# Mutational analysis of a minibinder against a Marinomonas DUF7793 protein

The target is a DUF7793 domain-containing protein from an unclassified Marinomonas.

Target sequence: MFLDDLPFGLFMEIEPNIMEVIINEGVQISRQQIEQMEQGLLQKYQDHPYSLLINRKNAYSHEHDALSRVAELKNVEAMAIIAYTDATAIAAKMHLLYSNNIQIFTDKASALNWLKQNQ

Starting binder sequence: SEEEIREKRKAISEVLSVLSKLSPEEIAKKFSKEDLEDIYDFFSRIIEANPPELADLKSSIEKILEKLRKALEVKDANQ

Folding the sequences together gives this model.
């Protein structure tokens, strides 16, 4: 499954080995959709590590067990989550409970700089 | 490790502290429905799993779950 074929979001490599992810408004992302995304990431990056920039510009939620599955994504070096409101930042803190290599930011430039330092 | 558990407890306590200061109406206004659903599901899973390392937070989590339920009802009030 190629990343460009996934209908629930936009996936774009914005820097070498850094994939930006924008999930569509109103999606409730499932464990299966996270697995599809992983298949696409592994197809693109194979055994090379990569990082994720999760740009939460749209409101979306997670199905039961999807959050824990995100933390299990293979070969992820770091994950930066961009939250544009304090409320979204509070909601996003739950990702931190599943992994130590996740950080929350309020702007894309700061998030991207942090990801580059962790490469 | 003990440090890793302590960090996770600290993050949970911070979220609980923020939400405890807000009324259901304030939460409904500040948070998207999607964010509230994620928070509600996350804390519901903790209560269901009943982990011993978070036993002291159980009452606080149950109170927050009720507040979140009310906040979600407020969002649906204009049907």
């Amino acid at each position: 499954m190629f990343l460009d074929d996934l209908p629930f979001g936009l996936f774009m490599e914005i820097e070498p080995n850094i994939m930006e992810v924008i999930i569509n408004e109103g999606v409730q992302i499932s464990r299966q959709q996270i697995e599809q995304m992983e298949q696409g990431l592994l197809q693109k990056y194979q055994d090379h590590p990569y990082s994720l920039l999760i740009n939460r510009k749209n409101a979306y939620s997670h199905e039961h067990d999807a959050l824990s599955r995100v933390a299990e994504l293979k070969n992820v070096e770091a994950m930066a989550i961009i939250a544009y409101t304090d409320a979204t930042a509070i909601a996003a803190k739950m990702h931190l409970l599943y992994s130590n290599n996740i950080q929350i930011f309020t702007d894309k430039a700061s998030a991207l700089n942090w990801l580059k330092q962790n490469q | 490790s003990e440090e890793e558990i302590r960090e996770k407890r600290k993050a949970i306590s911070e979220v609980l502290s923020v939400l405890s200061k807000l009324s259901p109406e304030e939460i409904a206004k500040k948070f998207s429905k999607e964010d509230l659903e994620d928070i509600y599901d996350f804390f519901s899973r903790i209560i269901e799993a009943n982990p011993p390392e978070l036993a002291d937070l159980k009452s606080s989590i149950e109170k927050i779950l009720e507040k979140l339920r009310k906040a979600l009802e407020v969002k649906d009030a204009n049907q």

All structures and outcomes described here are computed predictions, and none rests on a measured affinity.

## D41T and L54F

In the starting binder, Asp41 of helix 3 hydrogen-bonds to and lies against target His64, while loop residue Leu54 makes no lasting target contact. The candidate carrying D41T and L54F ranks higher and becomes the incumbent, the design on which further mutations are made. Thr41 gives up the hydrogen bond but touches both His64 and Leu67 of the target. Elsewhere, binder Asp38 gains a salt bridge to target Arg56, and binder Glu48 a hydrogen bond to His64. The added packing may help, although neither mutation is tested alone.

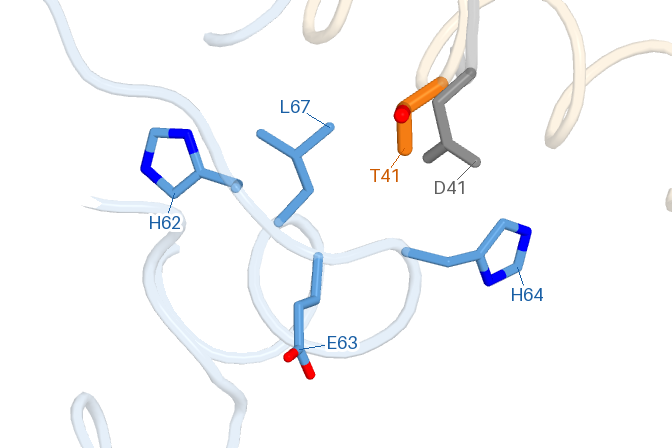
D41T beside target His64 and Leu67, with the old side chain in gray, the new one in orange and target residues in blue. The close-ups each come from a single predicted structure, whose polar contacts are dashed; the text counts only contacts that most of the models share.

## V18F and D35W

Binder Val18, in helix 1, touches target Ile90. Asp35, in helix 3, forms a salt bridge with target Arg56, hydrogen-bonds to Thr88 and meets Ala91. Making both aromatic gives a poorer predicted binder. The pose shifts, with Phe18 against target Asp86 and Ile90, and Trp35 against Ile90 and Ala91. The new packing and a hydrogen bond to the Ala91 backbone apparently fail to replace the aspartate's interactions.

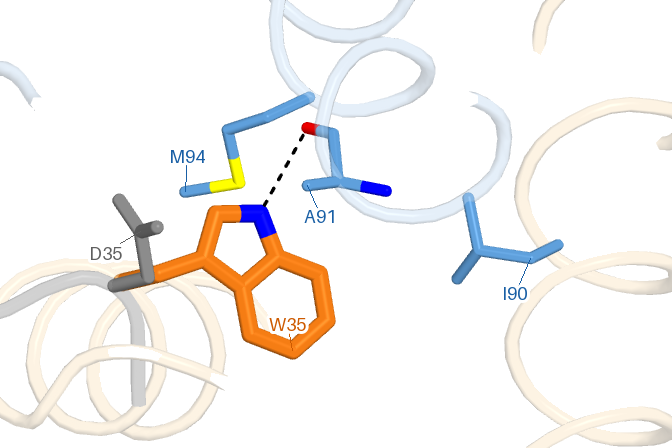
D35W near target Ile90, Ala91 and Met94, with the old binder laid onto the new pose.

## V15L and E48W

This candidate replaces helix 1 residue Val15, which rests on target Ile90 and Lys93, and helix 3 residue Glu48, which hydrogen-bonds to target His64. The pair is predicted to be harmful. Leu15 only grazes Ile90, and Trp48 finds no steady partner. Both sites lose contacts, so either could be responsible.

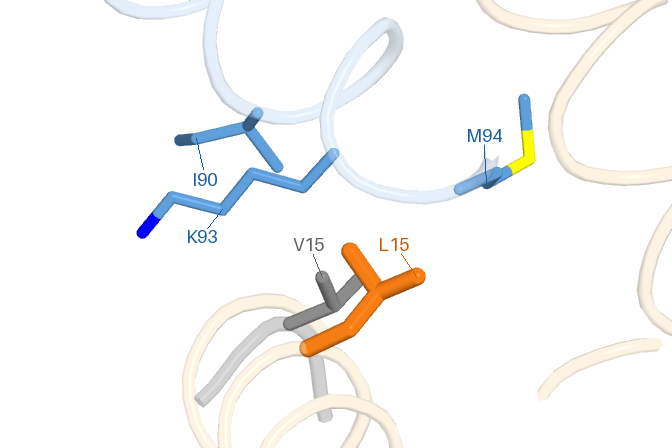
V15L with target Ile90, Lys93 and Met94.

## F31I and F43V

Two binder phenylalanines are made smaller: Phe31, a loop residue covering target Ala87 and Ile90, and Phe43, which meets target Met94 from helix 3. The candidate ranks far lower. Ile31 retains only Ala87, and Val43 scarcely reaches Met94. The shorter side chains probably leave this nonpolar surface less well covered, and may also loosen the binder's own core.

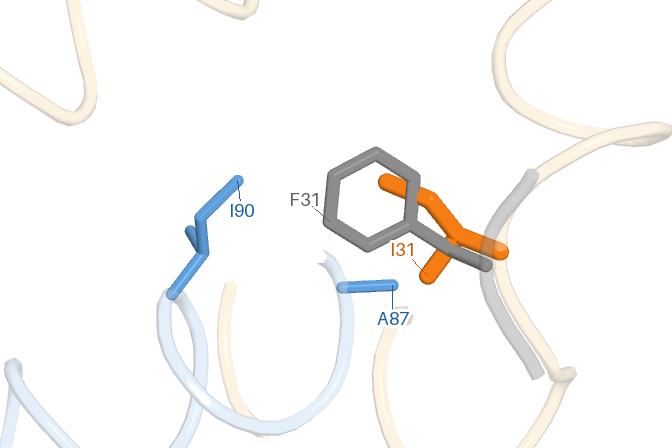
F31I next to target Ala87 and Ile90.

## K30M and F42L

Binder Lys30, in helix 2, brushes target Ala87, while Phe42, in helix 3, sits against target Met94, Leu97 and Tyr98. Together, K30M and F42L are predicted to be harmless but bring no gain, so the incumbent stays. Met30 remains peripheral, and Leu42 keeps Met94 and Tyr98 while exchanging Leu97 for target Leu67. An aromatic ring thus seems dispensable at position 42.

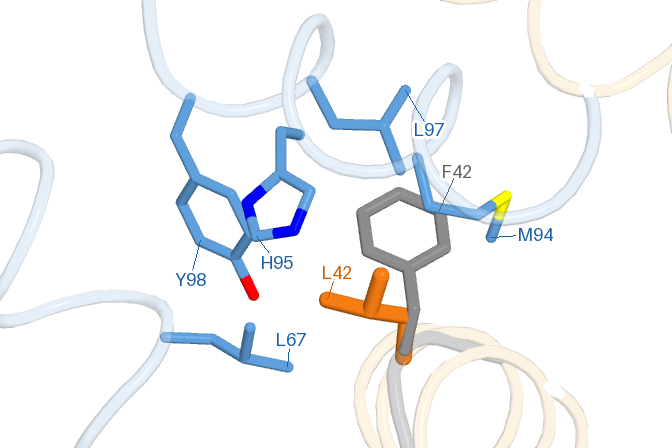
F42L among target Leu67, Met94, Leu97 and Tyr98.

## K8Q and F42Q

Glutamine replaces both Lys8, which leans on target Leu97 from helix 1, and Phe42, the neighbor of target Met94, Leu97 and Tyr98. The result is a poorer predicted binder. It docks differently, with Gln8 at target Ala87 and Gln42 at target Asp86 and Ile90. Disturbing the contacts around Leu97 may release the original pose, but this pair cannot show which mutation does so.

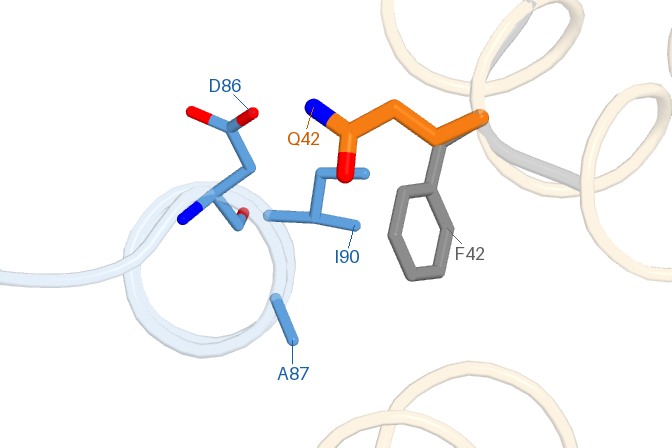
F42Q near target Asp86, Ala87 and Ile90, with the old binder superposed on the new pose.

## D38Y

Binder Asp38, in helix 3, pairs with target Arg56, lies along Ser61 and His62, and hydrogen-bonds to both the backbone and side chain of His62. Tyrosine here is predicted to destabilize the complex severely. Tyr38 touches target Arg56, His62, Ala91 and His95 and hydrogen-bonds to His95, but the salt bridge and the bonds to His62 disappear. A compact carboxylate probably satisfies this polar site in a way that a bulky ring cannot.

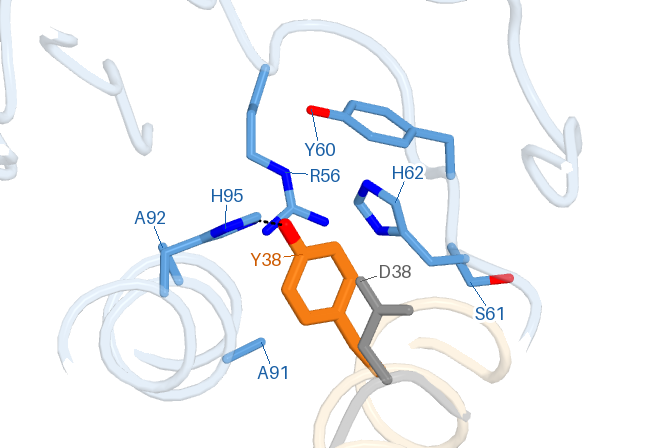
D38Y amid target Arg56, Ser61, His62 and His95.

## D35R

Arginine takes the place of binder Asp35, the partner of target Arg56 and Thr88. This candidate ranks far below the incumbent. No reliable docking arrangement emerges, so its contacts cannot be described. A plausible cause is that a long, positive side chain beside Arg56 turns attraction into repulsion.

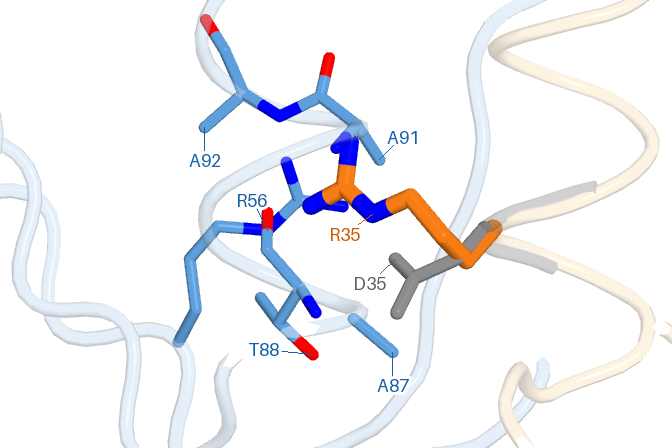
D35R near target Arg56 and Thr88, with the variant laid onto the earlier design's pose.

## D35H

The same aspartate, with its salt bridge to target Arg56 and hydrogen bond to Thr88, now becomes histidine. The mutation is predicted to be very harmful. His35 fits against target Ala87, Thr88 and Ala91 yet makes neither polar interaction. Filling the space therefore appears insufficient, and the negative charge is probably what the site rewards.

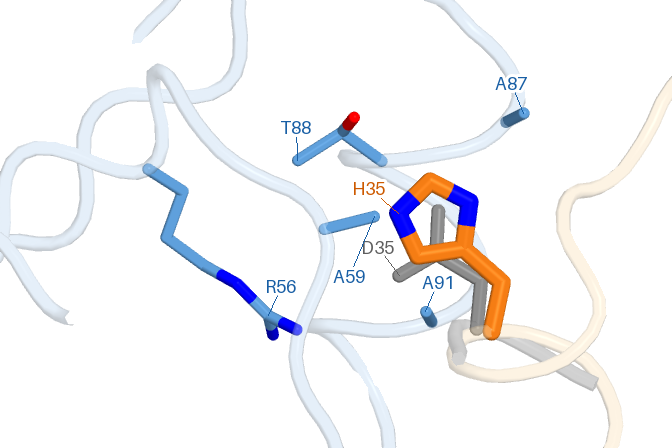
D35H with target Arg56, Ala87, Thr88 and Ala91.

## E14Q and E37V

Binder Glu14, in helix 1, forms a salt bridge with target Lys93, and Glu37, in helix 3, hydrogen-bonds to target Ser61. With E14Q and E37V the ranking is essentially unchanged, and neither is retained. Gln14 hydrogen-bonds to Lys93, while Val37 rests against Ser61. Each position keeps its partner, which may explain why these charges seem expendable.

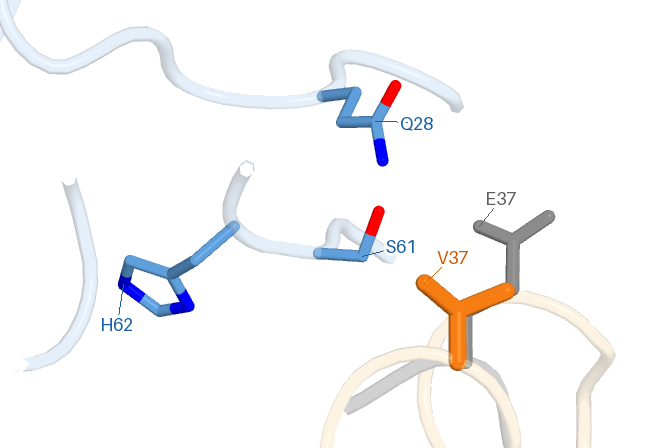
E37V beside target Gln28, Ser61 and His62.

## E7Q and R45K

Binder Glu7, in helix 1, has no persistent target contact. Arg45, in helix 3, lies against target His64 and hydrogen-bonds to its backbone, as well as to Ser68 and Tyr98. Combining E7Q with R45K yields a better predicted binder, which becomes the incumbent. Gln7 likewise lacks a steady partner, and Lys45 keeps only the His64 interactions. The contacts do not explain the gain.

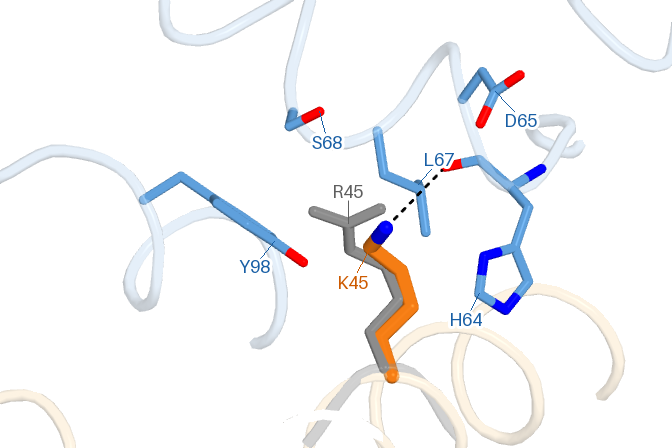
R45K near target His64, Asp65, Ser68 and Tyr98.

## F42Q

In the new incumbent, Phe42 touches target Leu67, Met94 and Tyr98. On its own, F42Q is predicted to stabilize the complex greatly, and it is carried forward. Gln42 preserves that packing and adds a hydrogen bond to Tyr98. Binder Lys45 also bonds to Tyr98, and binder Gln7 to the backbone of target Leu96 and Ser99, although binder Glu4 loses a bond to target Asn100.

Glutamine probably suits the site because its methylene groups can pack while its amide engages the tyrosine hydroxyl. This casts suspicion on K8Q in the earlier pairing, though the background also differs at positions 7 and 45.

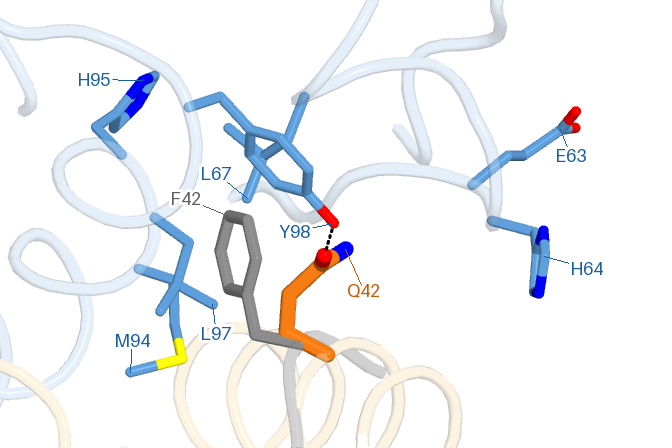
F42Q among target Leu67, Met94 and Tyr98.

## K8L

Binder Lys8 now both rests on target Leu97 and hydrogen-bonds to its backbone. With leucine in its place, the candidate ranks much lower. The binder adopts another pose, in which Leu8 meets target Ala87. Leu97 lies near the end of a target helix, where a backbone carbonyl can accept a bond from lysine, and losing that bond may remove an anchor.

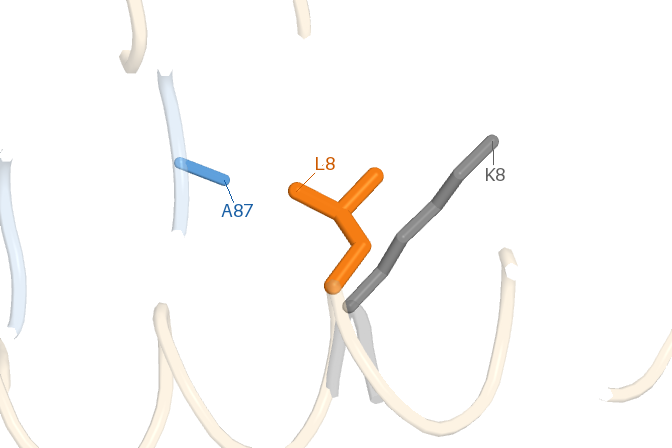
K8L beside target Ala87, with the old binder overlaid on the new pose.

## K8E and F31N

Here glutamate replaces Lys8, the partner of target Leu97, and asparagine replaces Phe31, which covers target Ala87 and Ile90. A far poorer predicted binder results. In its rearranged pose the two positions trade sites, Glu8 touching Ala87 and Asn31 touching Leu97. The loss of both an amine and a nonpolar ring presumably leaves little to favor the original orientation.

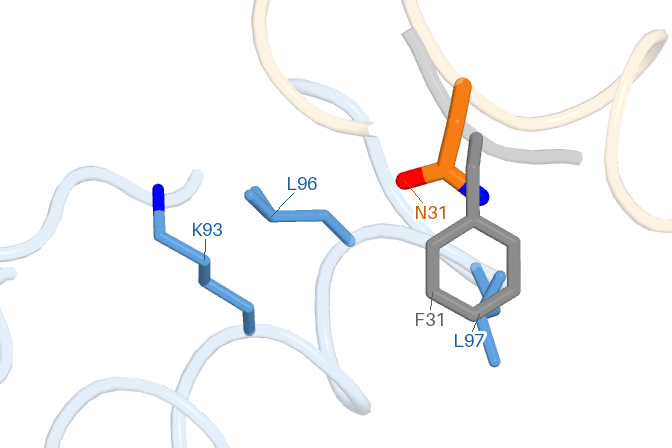
F31N near target Lys93, Leu96 and Leu97, with the old binder laid onto the new pose.

## D35Q and Q42K

D35Q neutralizes the binder aspartate that engages target Arg56 and Thr88, while Q42K replaces the glutamine bonded to target Tyr98. The combination is predicted to be strongly destabilizing. Gln35 merely skims target Ala87 and Thr88, and Lys42 keeps target Leu67 and Met94 but loses Tyr98. The bonds from binder Gln7 to the target backbone also vanish. Either mutation may contribute, and the result agrees with the other replacements of Asp35.

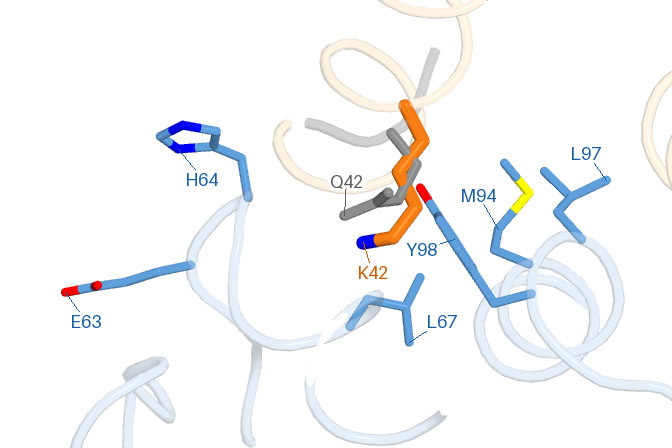
Q42K with target Leu67, Met94 and Tyr98.

## E4D and K8F

Both mutations fall in binder helix 1, where Glu4 lightly touches target Asn100 and Lys8 holds target Leu97. The candidate ranks far lower. Asp4 has no steady contact, and Phe8 lies against target Ala87 in a changed pose. Every replacement of Lys8 accompanies such a move, making K8F the likelier cause.

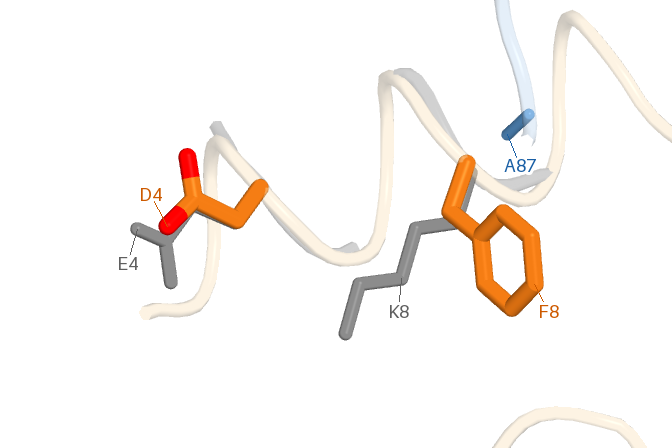
K8F and E4D with target Ala87, the old binder superposed on the new pose.

## F31L and Q42F

Leucine replaces binder Phe31, which sits on target Ala87 and Ile90, and phenylalanine returns in place of Gln42, which contacts target Leu67, Met94 and Tyr98. These mutations are predicted to be harmful. The binder relocates, placing Leu31 on target Leu96 and Leu97, and Phe42 on Ala87 and Ile90. Undoing F42Q probably accounts for some of the loss, but earlier incumbents hold the original pose with Phe42, so F31L may contribute to the move.

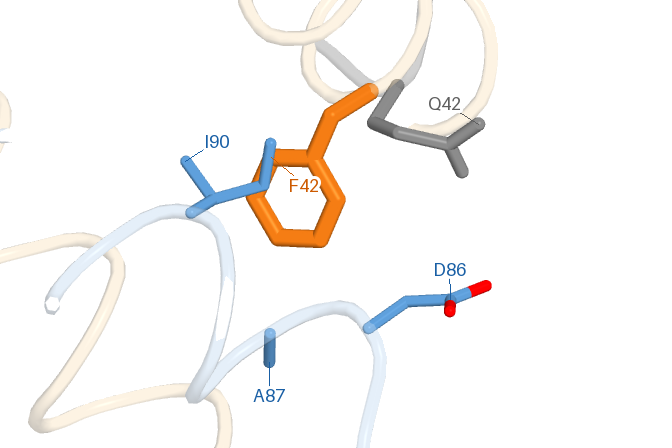
Q42F near target Asp86, Ala87 and Ile90, with the old binder overlaid on the new pose.

## The design carrying E7Q, D41T, F42Q, R45K and L54F

The best design overall combines these five mutations. It ranks far higher than the starting binder, and its interface is predicted with confidence.

Final binder sequence: SEEEIRQKRKAISEVLSVLSKLSPEEIAKKFSKEDLEDIYTQFSKIIEANPPEFADLKSSIEKILEKLRKALEVKDANQ

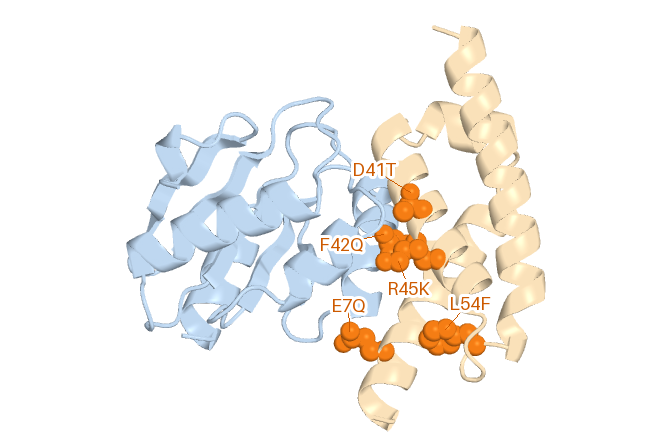
The whole final complex, with the target in pale blue, the binder in pale orange and side chains that differ from the start as orange spheres.

Against this target, the predictions favor short acidic side chains at two positions of binder helix 3: Asp35 for target Arg56 and Thr88, and Asp38 for target His62. At position 42 they prefer glutamine, which packs against target Leu67 and Met94 while bonding to Tyr98. In helix 1, Lys8 appears to fix the orientation through target Leu97, supported by the bonds from Gln7 to the nearby target backbone.

Nonpolar cover for target Ala87, Ile90 and Met94 is also favored, supplied by binder Val15, Val18, Phe31 and Phe43. The evidence for these comes from paired mutations, as it does for binder Thr41 and Lys45 beside target His64. Binder positions 14, 30 and 37 appear tolerant. The predictions disfavor replacing Lys8, putting larger neutral or positive residues in place of the two aspartates, and shrinking Phe31 and Phe43 together.